The target is a ubiquitin-like domain-containing protein from Blepharisma stoltei.

Target sequence: MRITIEPERTLGIEAISVDPNYDDTIENVMCLISLKITTVSSSELELIYNGRLLPLSTTLDKQNIREGHTLQLKRRRTSCCTLL

Starting binder: MSEEEVERMFLEVIEEAREAEDLEEAQRLLKEFYARIPLSRLSSPLLPLMVELQHQALREVARREARRANQ

All structures and effects on binding are computed predictions; none has been measured.

## Variant 1

Q: What does A69→N, in the binder's helix 3, do?

A: It is predicted to be tolerated. Neither alanine nor asparagine makes lasting contact with the target, and the parent sequence is kept.

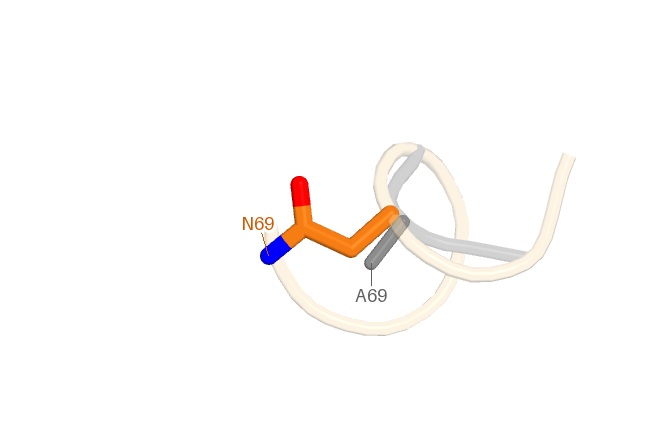
A69→N, with no target residue close enough to draw; close-ups show old side chains in gray, new ones in orange and target residues in blue. The close-ups each come from a single predicted structure, whose polar contacts are dashed; the text counts only contacts that most of the models share.

## Variant 2

Q: How does L58→F in helix 3 fare?

A: Predicted binding is reduced, so leucine stays. Both side chains rest against target T38. Binder S40 gains a hydrogen bond to target D19's backbone, but binder Q54 loses its bond to target L35's backbone, suggesting that the ring shifts the fit.

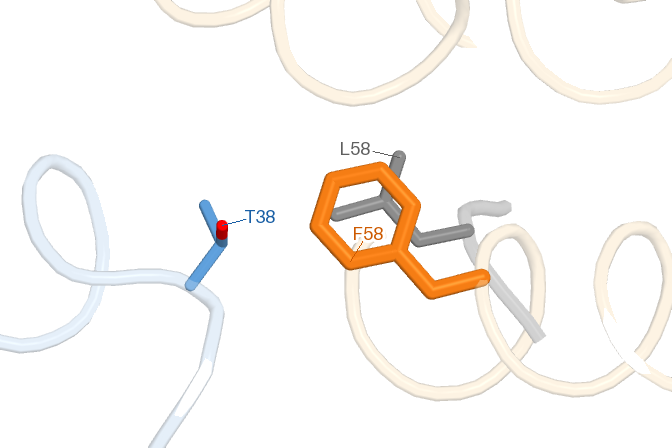
L58→F beside target T38.

## Variant 3

Q: What follows from pairing the loop mutation S40→V with P48→A in helix 3?

A: The pair is predicted to be damaging and is dropped. Originally, S40 touches target D19 and P48 touches target C31. The variant cannot be placed reliably, leaving its contacts and each mutation's role unknown.

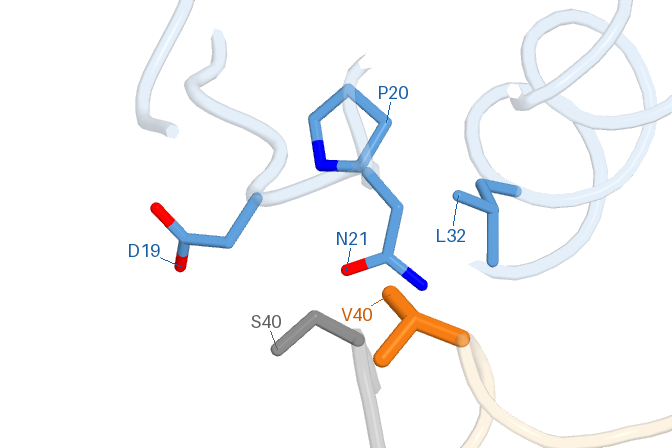
S40→V with target D19, P20, N21 and L32.

## Variant 4

Q: What about L39→S in the loop with V51→Y in helix 3?

A: This variant is expected to be a weaker binder and is set aside. Position 39 trades packing against target L32 and L35 for hydrogen bonds to target D19. Position 51 keeps target S34 but loses C31 and L35. The polar gains probably cannot repay the combined hydrophobic loss.

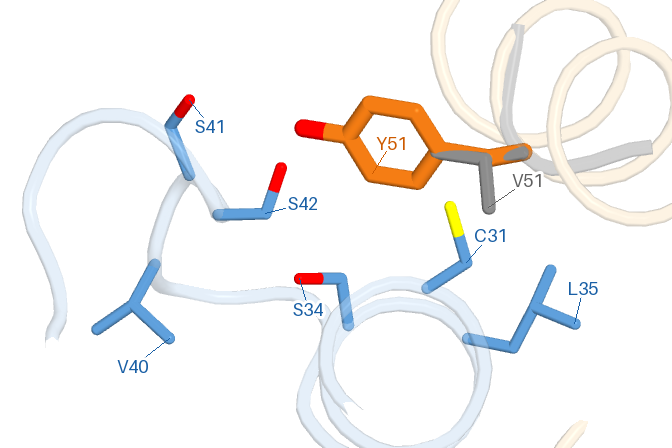
V51→Y with target C31, S34, L35 and V40 to S42.

## Variant 5

Q: Does K31→A in helix 2 matter?

A: Predicted binding is essentially unchanged. Neither residue steadily engages the target, although binder F10 now meets target L35. The parent sequence stands.

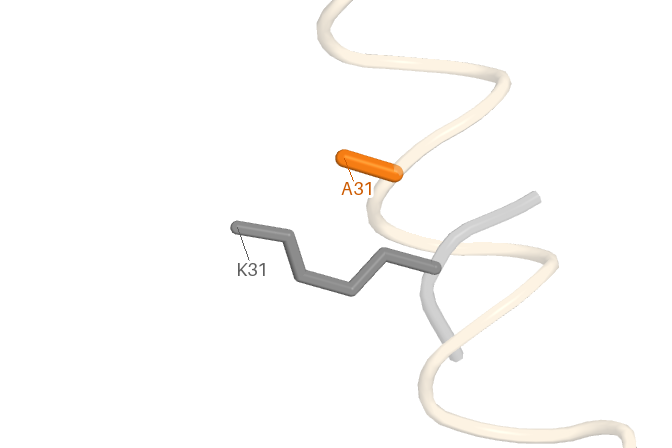
K31→A, with no target residue near enough to show.

## Variant 6

Q: What happens with Q27→S in helix 2 plus Q54→A in helix 3?

A: The variant is predicted to bind worse, and both glutamines stay. In the parent sequence, Q27 hydrogen-bonds to target T38, and Q54 to target L35's backbone. Shorter side chains may not reach, but the new pose is uncertain and neither mutation can be singled out.

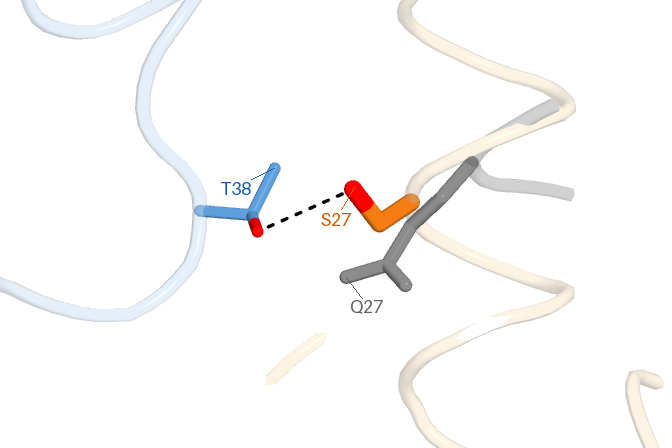
Q27→S beside target T38.

## Variant 7

Q: What is the effect of Y34→W in helix 2?

A: The larger ring is predicted to be tolerated. Like tyrosine, it lies against target L35, while binder Q27 loses its hydrogen bond to target T38. The mutation is not adopted.

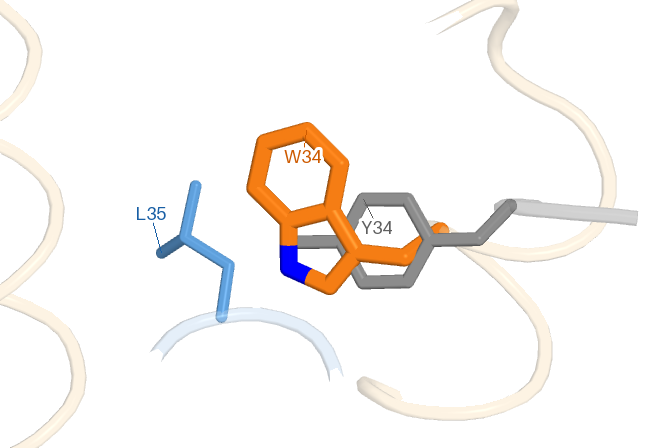
Y34→W beside target L35.

## Variant 8

Q: How does Y34→A in helix 2 fare alongside H55→D in helix 3?

A: Predicted binding is improved, and this becomes the parent sequence. Position 34 shifts from target L35 to K36, and D55 grazes target S41, whereas histidine has no steady partner. Binder F10 reaches target L35, though binder Q54 loses its backbone partner there. Binder Q27 now bonds to target T38 through its own backbone and touches T39. Removing the ring may let the binder resettle, but either mutation could be responsible.

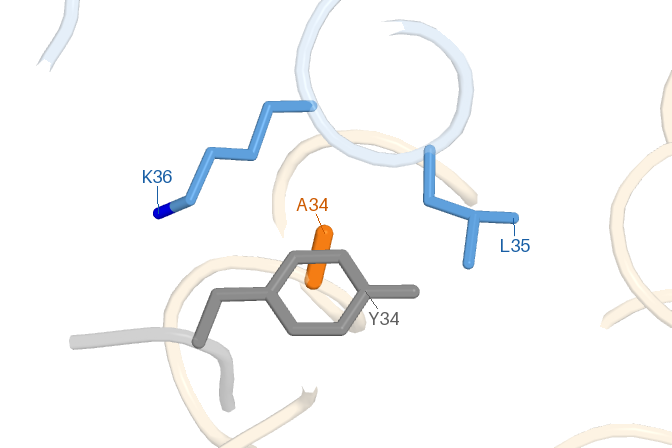
Y34→A with target L35 and K36.

## Variant 9

Q: What does S40→Y do in the loop?

A: It is predicted to destabilize the complex, so serine stays. Serine hydrogen-bonds to target D19's backbone and touches target L32. Tyrosine, perhaps too bulky here, holds neither, and binder L39 loses target L35.

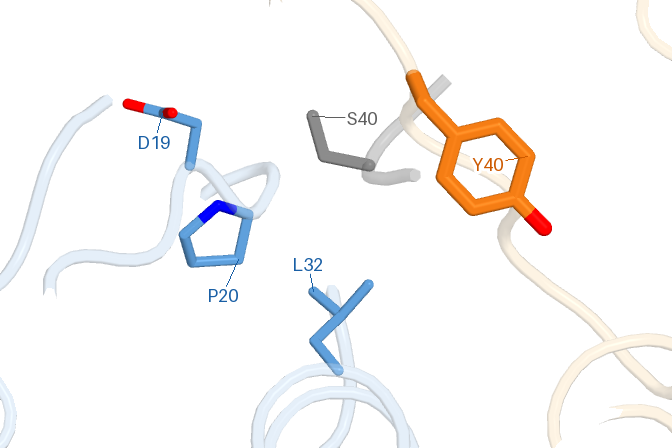
S40→Y with target D19, P20 and L32.

## Variant 10

Q: How does Q54→K in helix 3 compare?

A: It is predicted to bind much better and joins the parent sequence. Glutamine bonds to target S34's backbone and touches L35; lysine bonds to the backbone of both S34 and I37. Its positive charge plausibly suits the carbonyl oxygens exposed where the target helix ends. Elsewhere, binder L30 gains target T38 as binder Q27 releases T38 and T39.

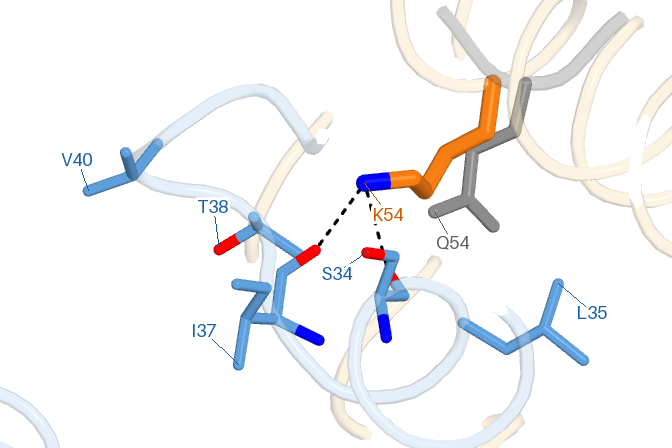
Q54→K with target S34, L35, I37, T38 and V40.

## Variant 11

Q: Does L49→F in helix 3 make a difference?

A: Predicted binding is greatly reduced, and leucine is retained. Neither residue has a steady target partner, so the contacts do not explain the result.

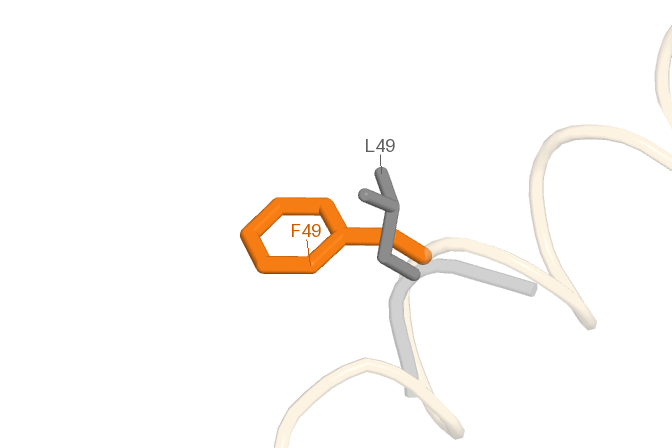
L49→F, with no target residue within drawing range.

## Variant 12

Q: What comes of K54→R in helix 3?

A: A much weaker binder is expected, so lysine stays. Arginine keeps the bonds to the target backbone at S34 and I37, but binder L30 loses target T38 and binder L47 loses target L35. Binder D55 swaps packing for a hydrogen bond at target S41. The broader charged group may disturb the surrounding fit.

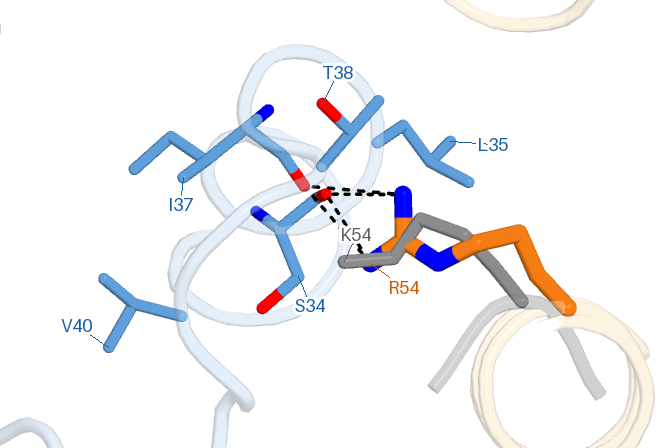
K54→R with target S34, L35, I37, T38 and V40.

## Variant 13

Q: How does the loop mutation L42→F turn out?

A: It is predicted to be damaging and is discarded. Both residues only brush target L32 and L35, so the ring apparently adds little, while binder S40 loses a hydrogen bond to target D19.

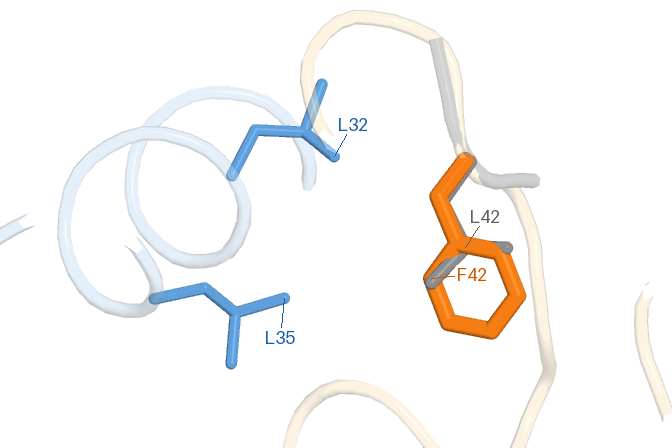
L42→F with target L32 and L35.

## Variant 14

Q: What about L58→T in helix 3?

A: The variant is predicted to bind far worse, and leucine remains. Leucine sits against target T38, which the shorter threonine scarcely reaches. Binder S40 also loses a bond to target D19, and binder L47 loses target L35, suggesting wider loosening.

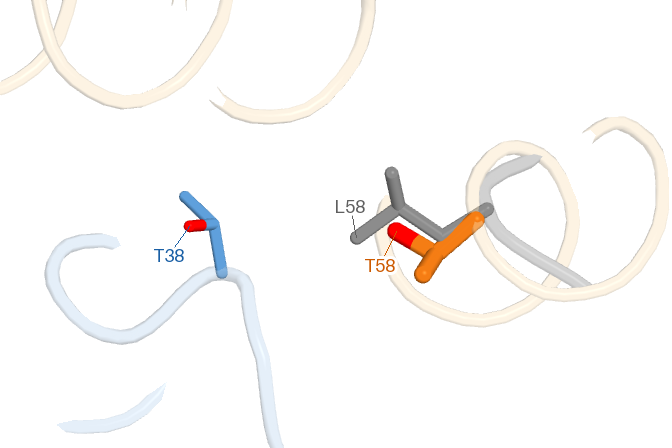
L58→T beside target T38.

## Variant 15

Q: What is the effect of L47→F in helix 3?

A: It is predicted to be severely damaging and is rejected. Leucine nestles among target C31, L32 and L35. A rigid ring may not fit there, though the variant's pose is too uncertain to tell.

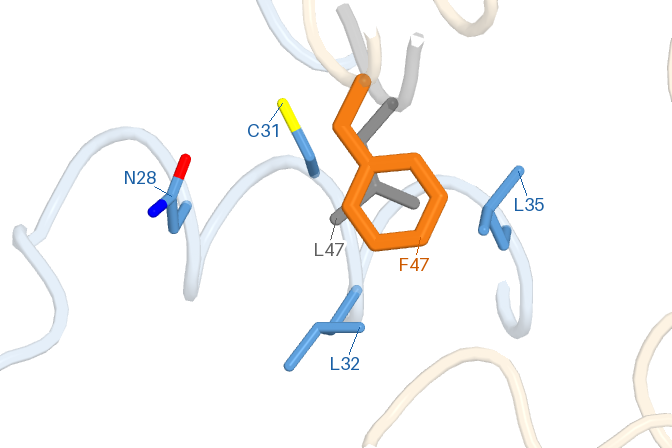
L47→F with target N28, C31, L32 and L35.

## Variant 16

Q: What does P48→K in helix 3 do?

A: It is predicted to be advantageous and enters the parent sequence. Proline touches target C31, whereas lysine forms a salt bridge with target E27. Binder Q27, S40 and S44 gain hydrogen bonds to target T38, D19 and N28, respectively. These polar gains seem to outweigh packing lost by binder F10, L30 and S40.

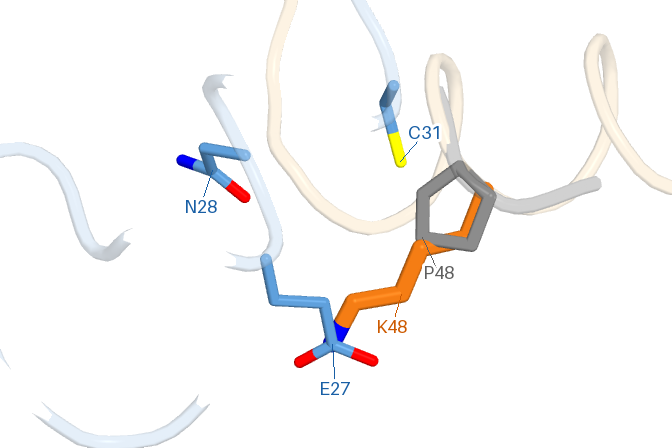
P48→K with target E27, N28 and C31.

## Variant 17

Q: How does L58→F in helix 3 fare in this parent sequence?

A: Predicted binding is again reduced, so leucine stays. Contact with target T38 persists, but binder K54 loses its bond to target I37, and binder D55 loses contacts with target S41 and S42. The ring may displace its helical neighbors.

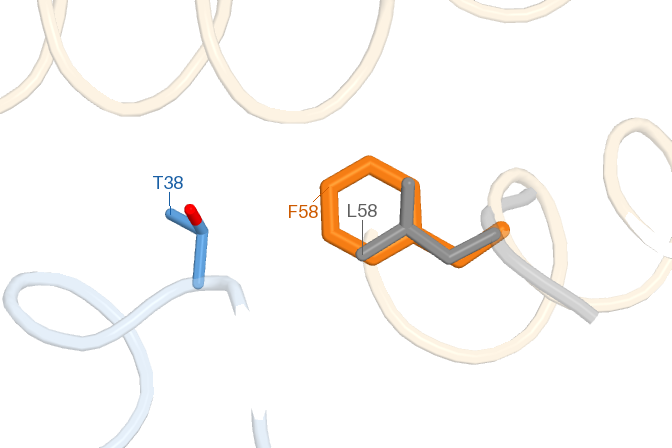
L58→F beside target T38.

## Variant 18

Q: What follows from S40→N in the loop?

A: Predicted binding is about the same. Asparagine, also small and polar, preserves the hydrogen bond to target D19's backbone. The parent sequence keeps serine.

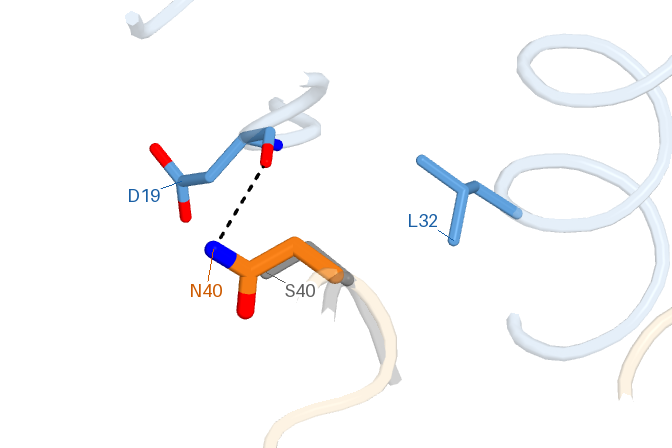
S40→N with target D19 and L32.

## What the predictions favor

The best design carries Y34→A, P48→K, Q54→K and H55→D, and is predicted to bind far better than the starting binder.

Best sequence: MSEEEVERMFLEVIEEAREAEDLEEAQRLLKEFAARIPLSRLSSPLLKLMVELKDQALREVARREARRANQ

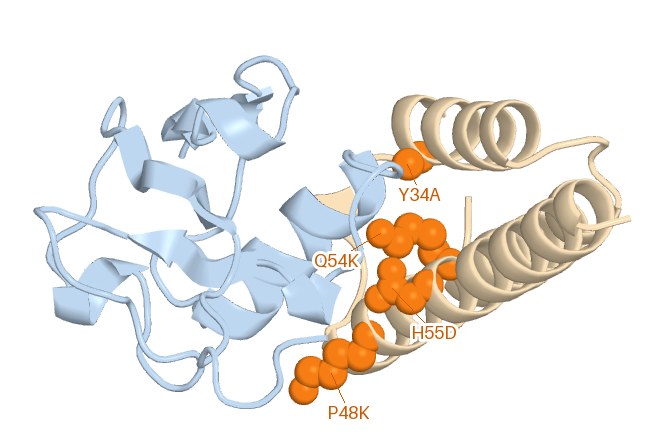
The whole complex, with the target pale blue, the binder pale orange and the mutated side chains as orange spheres.

The predictions favor an aliphatic binder surface, formed by L39, L47, M50 and V51, over target C31, L32 and L35. Against target T38, leucine at binder position 58 is preferred to phenylalanine or threonine.

Around this patch, they favor lysine at 54 for the target backbone at S34, I37 and V40, lysine at 48 for target E27, and a small polar residue at 40 for target D19. Binder Q27, S44 and D55 add hydrogen bonds to target T38, N28 and S42, respectively. Binder A34 and D55 are supported only as a pair.

The mutations to avoid mostly add bulk: arginine at 54, tyrosine at 40, and phenylalanine at 42, 47, 49 or 58 all reduce predicted binding.